# Reshaping a Nanobody Interface, Mutation by Mutation

The target is an immunity protein 43 domain-containing protein from Bacteroidota, and the binder is a nanobody.

Target sequence: MIFYNLDSADKRGAIEIQTEIPFKTGMHIPSDSNMITNNLFEVSKGKIFYDTIMFSDSFEHFAISKKLKELLEVNNICGWTCFPIIIKNHDVEYFVFQPTFIAGEILNLNKVNNYEENLKFDLNTWNGAGIFSLKNTTLILCTEFVKDLITKNKITNITFEEIKIE

Starting nanobody sequence: DVQLVESGGGLVQAGGSLGLSCAASGTTSRLSTMGWYRQAPGKQREMVATSSRFLPPNYADSAKGRFTISRDNAKNTVYLQMNSLKPEDTAVYYCNYIRLWTDDPNADYWGQGTQVTVSS

Co-folded model of the target and the binder:
Amino acid sequence: MIFYNLDSADKRGAIEIQTEIPFKTGMHIPSDSNMITNNLFEVSKGKIFYDTIMFSDSFEHFAISKKLKELLEVNNICGWTCFPIIIKNHDVEYFVFQPTFIAGEILNLNKVNNYEENLKFDLNTWNGAGIFSLKNTTLILCTEFVKDLITKNKITNITFEEIKIE
Amino acid sequence: DVQLVESGGGLVQAGGSLGLSCAASGTTSRLSTMGWYRQAPGKQREMVATSSRFLPPNYADSAKGRFTISRDNAKNTVYLQMNSLKPEDTAVYYCNYIRLWTDDPNADYWGQGTQVTVSS
Repeated sequence: MIFYNLDSADKRGAIEIQTEIPFKTGMHIPSDSNMITNNLFEVSKGKIFYDTIMFSDSFEHFAISKKLKELLEVNNICGWTCFPIIIKNHDVEYFVFQPTFIAGEILNLNKVNNYEENLKFDLNTWNGAGIFSLKNTTLILCTEFVKDLITKNKITNITFEEIKIE
Repeated sequence: DVQLVESGGGLVQAGGSLGLSCAASGTTSRLSTMGWYRQAPGKQREMVATSSRFLPPNYADSAKGRFTISRDNAKNTVYLQMNSLKPEDTAVYYCNYIRLWTDDPNADYWGQGTQVTVSS
């Protein structure tokens, strides 16, 4: 089985954003709408609004464009959610991206040099969601269908790295 | 190919602090672990600390509570903050970069090393 690590590409000139309340890992990703006070952002650097935007103070998270959000919704891609954000002084629509389906843990995590092994987790813990994460990680995985969908529709500033699963 | 540029080594008195940094460039992967290993004279190279983008950091027992590894993913740079240094921490410290979960046999890269000397 082949999955892909889905991530922001951090292209040259890409916008990065930060929040007035310091962004902490996990604070802006919960599905809980009570996080509205943490949805106000400002540009910290860059000039180009690509389809993904990195946060200056959280390298494991990114925001997505309306174009990407709608592409995933129209194609009924499961396993993710998003929350709208405000980017101060810009009339743009972006959303904090979050996987909602968490499969099992990595079974071969304790090997420091595991480049000779495929990633191992119990595939029975995966429900078939097109986008998901693994327990105790911030890894965002997607199926080949999702990778091809995003690539065909020329979504910008996004990368895919192949992960072979055993 | 990945190139590693290390900095921050030097001489420090026991009880002092020192920060190391290592920047990776070239054909890097987001599915990678960066970290620090050390080798004292007459000893085998040992892991000190490792960090990946997606996983909790890993520390050797000798480093826990004194050393902190952190990573700047935008710069592909890993940092090791070493506090409460002891003479037994004297070693050459090597930056390491490893691609994870790949069938590429050339997935393991090492820096040239930086000397850390802790005087009593």

Every structure and every binding outcome below was computed, and none was tested in the laboratory. Residues are numbered sequentially along each chain.

## F to Y at position 54, D to N at position 108

The first mutant changed one residue in CDR2 and one in CDR3. In the starting design, the binder's F54 packed against the target's L139 and shared a backbone-to-backbone hydrogen bond with T138. The binder's D108 packed against Y115.

Predicted affinity rose, and both mutations were carried forward into a new parent. Y54 kept the backbone hydrogen bond, hydrogen-bonded to the target's N5 and D7, and packed on N5, T138 and L139. N108 stayed against Y115, much as D108 had. The likeliest reason is that tyrosine kept an aromatic ring while adding a polar hydroxyl beside polar N5 and D7, though the two mutations were not separated.

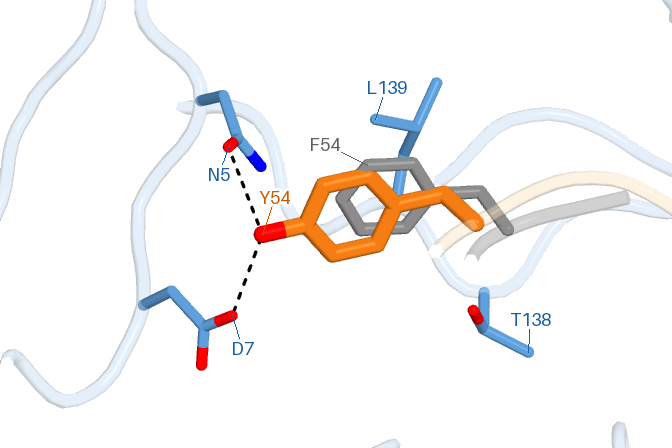
Close-up of F to Y at position 54, with the old side chain in gray, the new one in orange and the target's N5, D7, T138 and L139 in blue. In every panel, a dashed line is a polar contact in that particular model; the text goes by what most predictions agree on, which may be fewer bonds.

## R to Y at position 30, D to G at position 103

In the parent, the binder's R30, in CDR1, formed a salt bridge with D7, and its side chain hydrogen-bonded to the backbone of S8 and A9. D103, in CDR3, lay against the target's K164. This mutant put Y at position 30 and G at position 103.

The pair was predicted to destabilize the complex severely, so the parent stood. The model gave no trustworthy placement for the mutant, and its new contacts cannot be described. A plausible reason is electrostatic: both mutations removed a charge that had faced an opposite charge on the target.

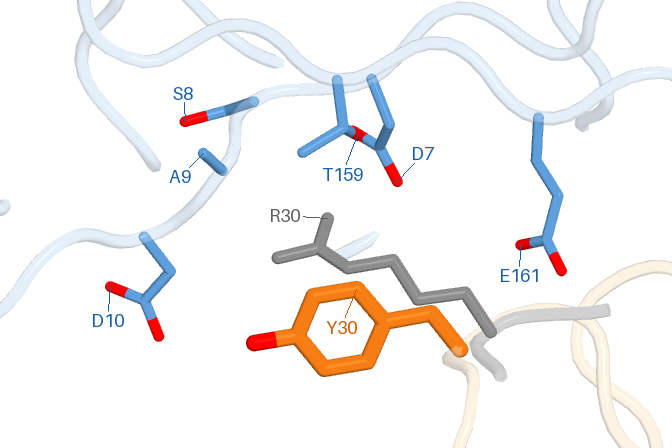
Close-up of R to Y at position 30, laid onto the earlier design's pose, with the target's D7, S8, A9, D10, T159 and E161.

## Y to F at position 54, I to M at position 98, L to F at position 100

Here Y54 went back to F, and two CDR3 residues changed with it. The parent's Y54 hydrogen-bonded to N5 and D7 and packed on N5, T138 and L139. I98 packed on N113 and Y115, and L100 on V112.

This combination was predicted to be deleterious, and none of it was kept. F54 still packed on N5, D7, T138 and L139 and kept its backbone hydrogen bond, but the side-chain hydrogen bonds were gone. M98 packed on Y115 and gained a backbone hydrogen bond to it, while F100 reached both V112 and Y115. Elsewhere, W101 lost its packing on N118 and L139. Losing the tyrosine hydroxyl may have mattered, but the other two mutations could share the blame.

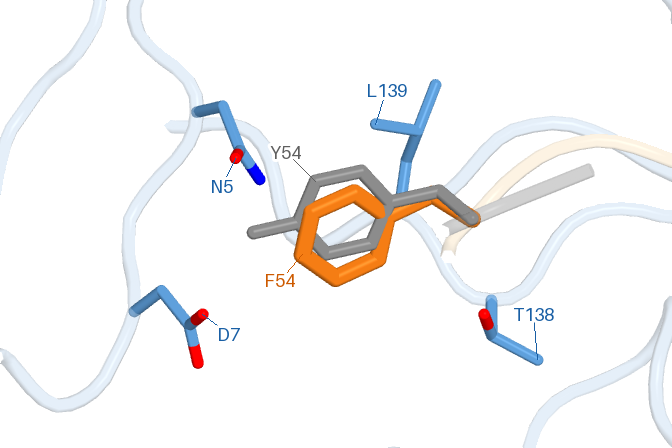
Close-up of Y to F at position 54, with the target's N5, D7, T138 and L139.

## S to R at position 29, R to P at position 30, W to Y at position 101

Two neighbors in CDR1 and one CDR3 residue changed together. In the parent, S29 hydrogen-bonded to E161, and R30 held D7 and the backbone of S8 and A9. W101 packed on a broad, mostly hydrophobic group: I106, V112, N118, L119, L139 and I163.

A large predicted loss followed, and the parent was retained. Since the predicted arrangement could not be relied on, there are no new contacts to compare. One candidate reason is that proline has no charge with which to replace R30's salt bridge, but the three mutations cannot be told apart.

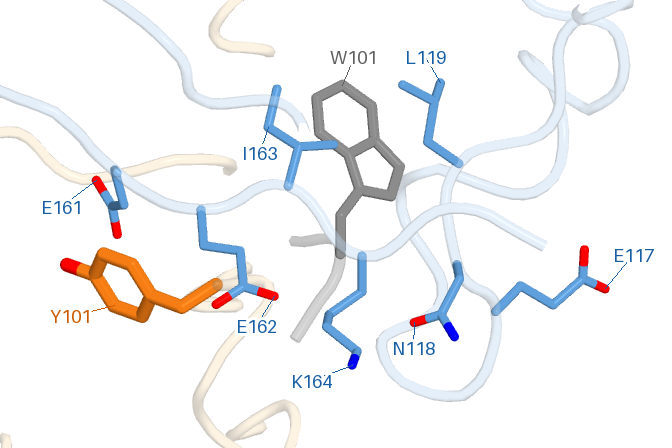
Close-up of W to Y at position 101, laid onto the earlier design's pose, with the target's E117, N118, L119, E161, E162, I163 and K164.

## L to I at position 31, R to Y at position 53

The parent's L31, in CDR1, packed on N5, E161 and I163. Its R53, in CDR2, made a salt bridge with D7. The mutant carried I at position 31 and Y at position 53.

The change was predicted to be neutral, and with no gain to show, the parent stayed in place. I31 packed on the same three target residues as leucine had. Y53 lost the salt bridge and made only marginal contact with T138. The binder's R30 still paired with D7, which may be why losing the second positive charge cost so little.

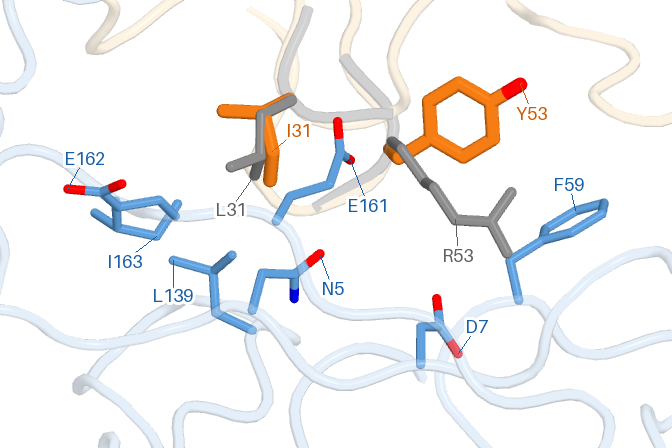
Close-up of L to I at position 31 and R to Y at position 53, with the target's N5, D7, F59, L139, E161, E162 and I163.

## N to S at position 58, A to Y at position 107

N58, in CDR2, only grazed the target's N113 in the parent, while A107, in CDR3, packed on Y115. The first became S and the second Y.

Predicted affinity fell, and the parent was unchanged. S58 actually gained a hydrogen bond to N110 and packed against it, whereas Y107 held no lasting contact. Around them, L55 added packing on I106, L100 exchanged V112 for Y115, and W101 lost L139. With gains and losses so mixed, the contacts do not clearly explain the result; the much bulkier side chain at position 107 may simply have fitted poorly.

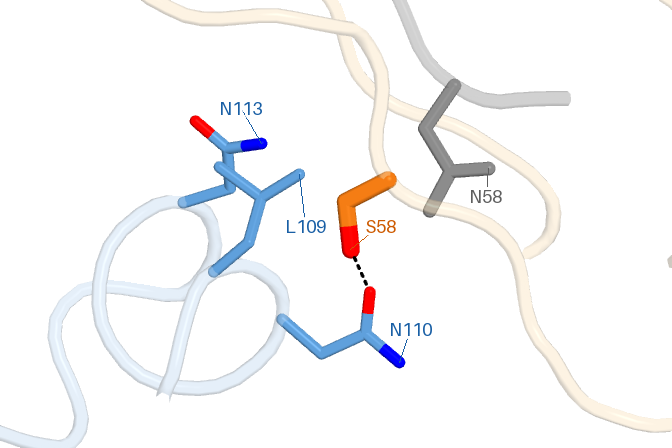
Close-up of N to S at position 58, with the target's L109, N110 and N113.

## L to M at position 31, N to I at position 108

Position 31 changed again, this time to M, alongside N to I at position 108. The parent's L31 packed on N5, E161 and I163, and its N108 on Y115.

The mutant was expected to reduce affinity, and neither mutation was adopted. M31 still packed on N5 and E161 but no longer on I163. I108 stayed against Y115. L55 gained packing on L139, N58 a hydrogen bond to N110, and T102 a backbone hydrogen bond to Y115. Against that, L100 lost V112, and W101 lost N118 and L139. The reduced hydrophobic packing by positions 31 and 101 is a possible cause.

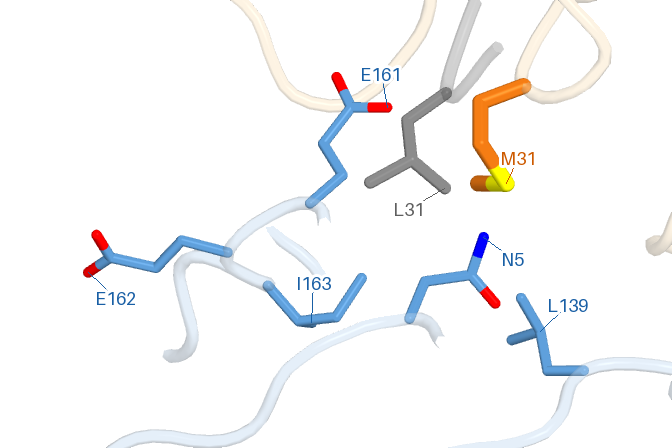
Close-up of L to M at position 31, with the target's N5, L139, E161, E162 and I163.

## Y to F at position 54, W to R at position 101

This mutant combined F at position 54 with R at position 101. The parent's Y54 hydrogen-bonded to N5 and D7, and its W101 packed on I106, V112, N118, L119, L139 and I163.

It was predicted to destabilize the complex, and the parent was kept. F54 retained its backbone hydrogen bond and its packing on T138 and L139, but lost all contact with N5 and D7. R101 found no stable partner on the target. A charged, non-aromatic side chain is probably a poor substitute for tryptophan among so many hydrophobic residues, although the change at position 54 may also have contributed.

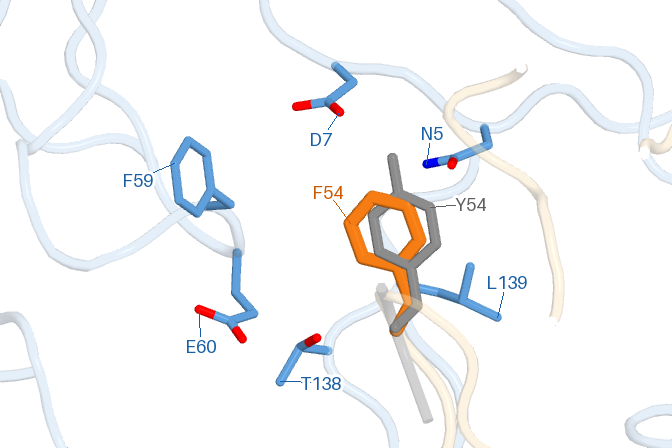
Close-up of Y to F at position 54, with the target's N5, D7, F59, E60, T138 and L139.

## W to R at position 101, N to D at position 108

R was placed at position 101 once more, now with D, the starting residue, at position 108. The parent's W101 made its broad packing contacts, and its N108 packed on Y115.

Again the prediction was a loss, and the parent survived. Neither R101 nor D108 held a steady contact, and the binder shifted on the target. L31 lost N5 and I163, and Y54 lost its packing on T138; R53 gained a backbone hydrogen bond to T138, and L55 gained packing on L139. Removing the large aromatic residue may have loosened the arrangement, but the pairing leaves this unproven.

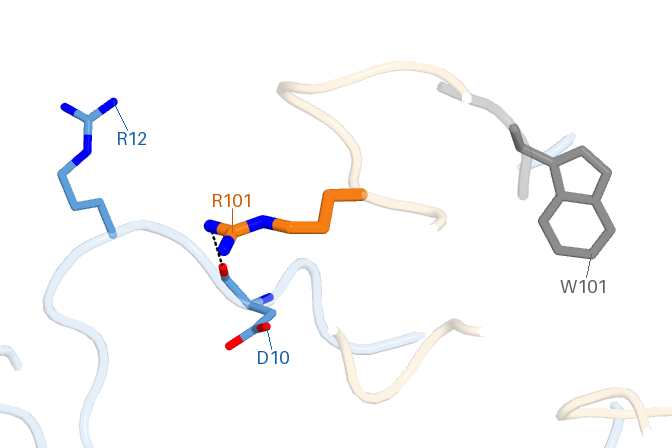
Close-up of W to R at position 101, with the old binder laid onto the new pose and the target's D10 and R12.

## T to I at position 33, L to F at position 55

In the parent, T33, in CDR1, hydrogen-bonded to N113, and L55, in CDR2, packed on L109 and T137. Both were replaced by larger hydrophobic residues, I and F.

The mutant was predicted to stabilize the complex, and both mutations entered the new parent. I33 gave up the hydrogen bond and touched L109 and N113 only lightly. F55 packed on I106, L109, T137 and L139. The larger aromatic side chain at position 55, meeting more of a largely hydrophobic surface, is the likelier source of the gain, though it was not tested alone.

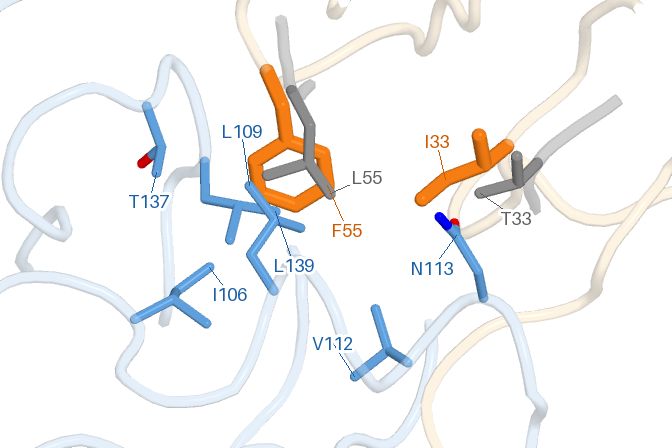
Close-up of L to F at position 55 and T to I at position 33, with the target's I106, L109, V112, N113, T137 and L139.

## L to R at position 31, P to R at position 56

Two arginines were introduced. The parent's L31 packed on N5, E161 and I163, and its P56, in CDR2, packed on M27.

A steep drop in affinity was predicted, and the parent remained. R31 formed a salt bridge with E161 and a hydrogen bond to T159, yet lost its packing on N5 and I163. R56 moved to N136. The whole pose shifted, and S29 lost its hydrogen bond to E161, R30 its bond to the backbone of A9, and Y54 its packing on T138. The new charge pairing apparently did not repay the hydrophobic packing and other contacts given up.

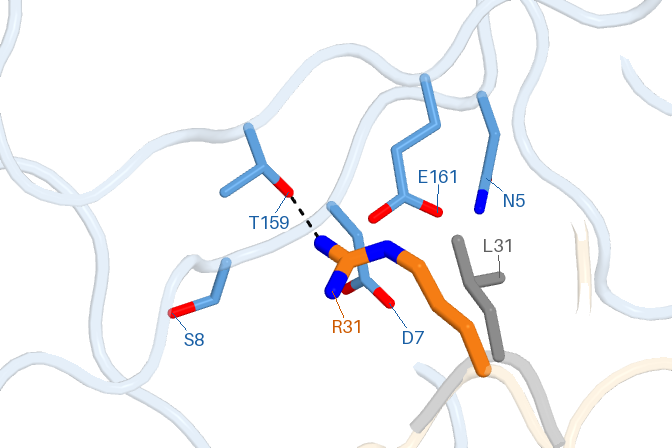
Close-up of L to R at position 31, with the old binder laid onto the new pose and the target's N5, D7, S8, T159 and E161.

## S to N at position 29, Y to V at position 54, P to Y at position 56

The parent's S29 hydrogen-bonded to E161, Y54 to N5 and D7, and P56 packed on M27. The mutant carried N, V and Y at these positions.

It was predicted to be strongly deleterious, and all three mutations were dropped. The modelled arrangement was too uncertain to read contacts from. Valine has neither the aromatic ring nor the hydroxyl of Y54, which offers one reasonable explanation, but the other two changes were never isolated.

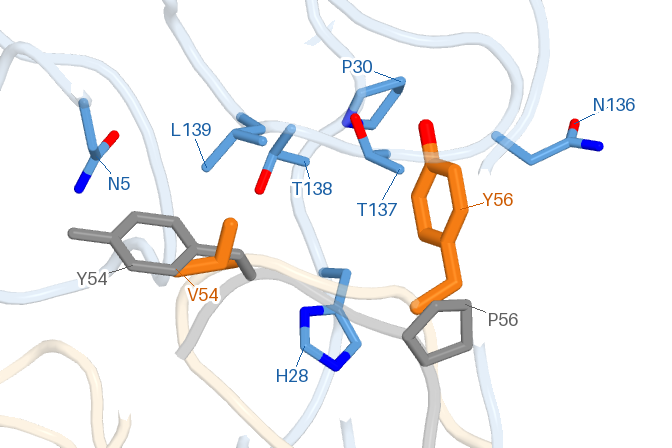
Close-up of Y to V at position 54 and P to Y at position 56, with the target's N5, H28, P30, N136, T137, T138 and L139.

## R to H at position 53, F to Y at position 55

Both mutations fell in CDR2. The parent's R53 made a salt bridge with D7, and F55 packed on I106, L109, T137 and L139.

The predicted loss was large, so the parent held. H53 packed on F59, hydrogen-bonded to its backbone and made a backbone hydrogen bond to T138. Y55 still packed on I106, L109 and L139, and added V112 while losing T137. The pose shifted, costing R30's hydrogen bond to the backbone of A9, Y54's packing on T138 and A107's packing on Y115. These contacts do not fully account for so large a loss; a polar hydroxyl among hydrophobic residues may be part of it.

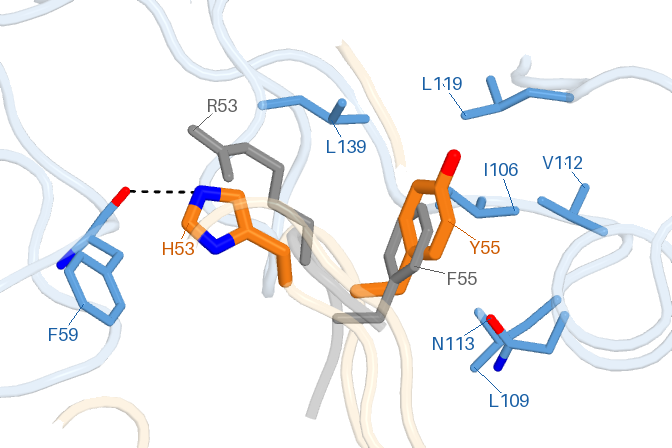
Close-up of F to Y at position 55 and R to H at position 53, with the target's F59, I106, L109, V112, N113, L119 and L139.

## R to K at position 30, Y to N at position 54

The parent's R30 paired with D7, hydrogen-bonded to the backbone of S8 and A9, and packed on A9. Its Y54 bonded to N5 and D7 and packed on N5, T138 and L139. K kept the positive charge at position 30, while N kept a polar group at position 54.

The mutant was predicted to weaken binding severely, and the parent stood. No dependable placement emerged, so the new contacts are unknown. Asparagine cannot supply tyrosine's aromatic packing, which may have mattered, but the role of lysine remains unresolved.

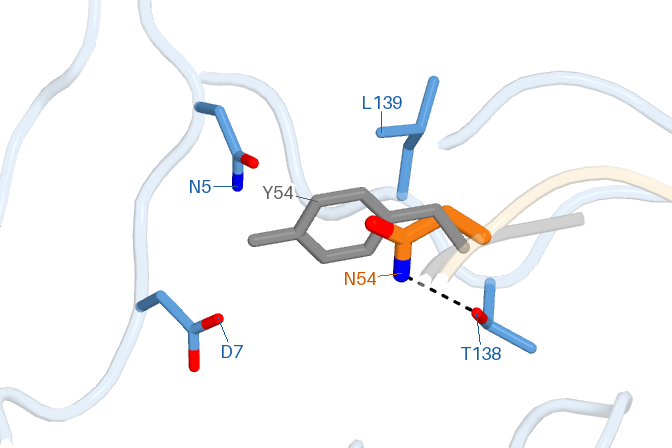
Close-up of Y to N at position 54, with the target's N5, D7, T138 and L139.

## I to L at position 33, P to A at position 56, N to D at position 108

In the parent, I33 lightly touched L109 and N113, P56 packed on M27, and the binder's N108 packed on Y115. They became L, A and D, the last restoring the starting residue.

This mutant was expected to enhance affinity, and all three mutations passed into the new parent. L33 packed on L109, A56 had no steady contact, and D108 both packed on and hydrogen-bonded to Y115. Nearby, W101 hydrogen-bonded to the target's own N108 and formed a backbone-to-backbone hydrogen bond with E116, while losing I163; D103 packed on E117. The added polar contacts around CDR3 may explain the gain, but no single mutation can claim it.

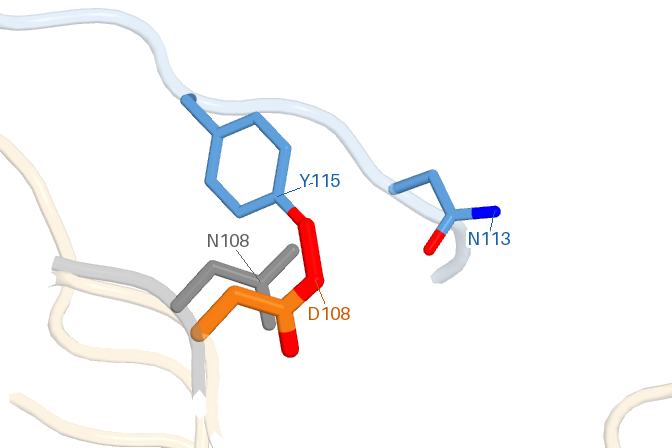
Close-up of N to D at position 108, with the target's N113 and Y115.

## S to Q at position 29, L to R at position 31

The parent's S29 hydrogen-bonded to E161, and L31 packed on N5, E161 and I163. Q and R took their places.

A severe loss was predicted, and the parent was retained. Q29 made no steady contact. R31 hydrogen-bonded to both the side chains and the backbone of N5 and T159, and packed on N5 and E161, but not on I163. The pose shifted: R30 gained contacts with D7, M54 and the backbone of F59 but lost the backbone of S8, and Y54 lost its packing on N5 and D7. As with the earlier arginine at this position, new polar contacts seem not to have made up for lost hydrophobic packing.

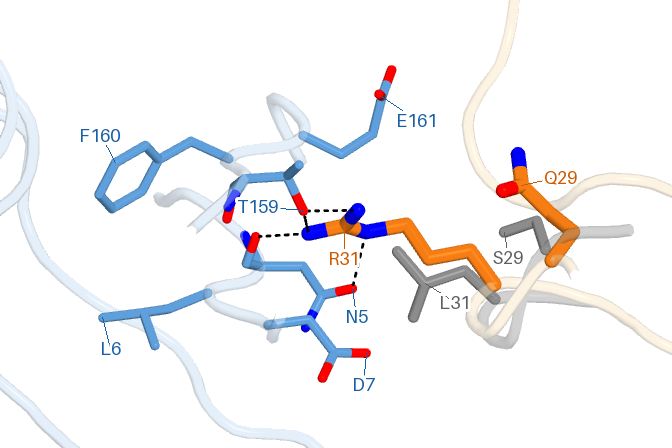
Close-up of L to R at position 31 and S to Q at position 29, with the old binder laid onto the new pose and the target's N5, L6, D7, T159, F160 and E161.

## The final design

The best design overall was the mutant that brought in L33, A56 and D108. It differs from the starting nanobody by L33, Y54, F55 and A56, and its predicted gain over that start is large.

Final nanobody sequence: DVQLVESGGGLVQAGGSLGLSCAASGTTSRLSLMGWYRQAPGKQREMVATSSRYFAPNYADSAKGRFTISRDNAKNTVYLQMNSLKPEDTAVYYCNYIRLWTDDPNADYWGQGTQVTVSS

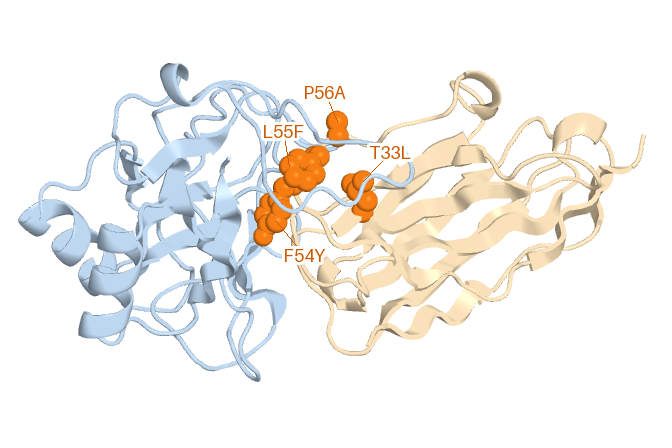
The whole final complex, with the target in pale blue, the binder in pale orange and the side chains that differ from the start as orange spheres.

## What this target wants from a binder

The predictions favor an interface carried by CDR1 and CDR2, with W101 as the main CDR3 contact. Position 54 appears to want tyrosine: its ring packs on T138 and L139, while its side chain hydrogen-bonds to N5 and D7. Mutants with F, V or N there all fared worse, though always with other changes. Position 55 favors a large, purely hydrophobic aromatic residue against I106, L109, T137 and L139; F arrived with a gain, and Y with a large loss.

Position 31 calls for a compact hydrophobic side chain that reaches I163. Isoleucine kept that contact and was neutral alongside a second mutation, whereas M and R lost it and fared worse. Position 33 tolerates I or L beside L109, both having appeared in improved designs.

At position 30, arginine is favored next to D7 and the backbone of S8 and A9. Y, P and K each accompanied a large loss, so positive charge alone may not be enough. R53 also pairs with D7 but looks less critical, since Y there was part of a neutral mutant. S29 is best left small and able to hydrogen-bond to E161, as R, N and Q all appeared in much weaker designs.

Tryptophan is favored at position 101 among I106, N118 and L119; Y and R came with losses. Position 108, beside Y115, is less clear, because N and D each appeared in an improved design, and D also in a weaker one. Position 56 accepted alanine, while R and Y came with large losses.

Above all, the predictions advise against trading hydrophobic packing for new charge, and against disturbing the arginine that faces D7. Because nearly every lesson comes from combined mutations, each would be best checked one change at a time.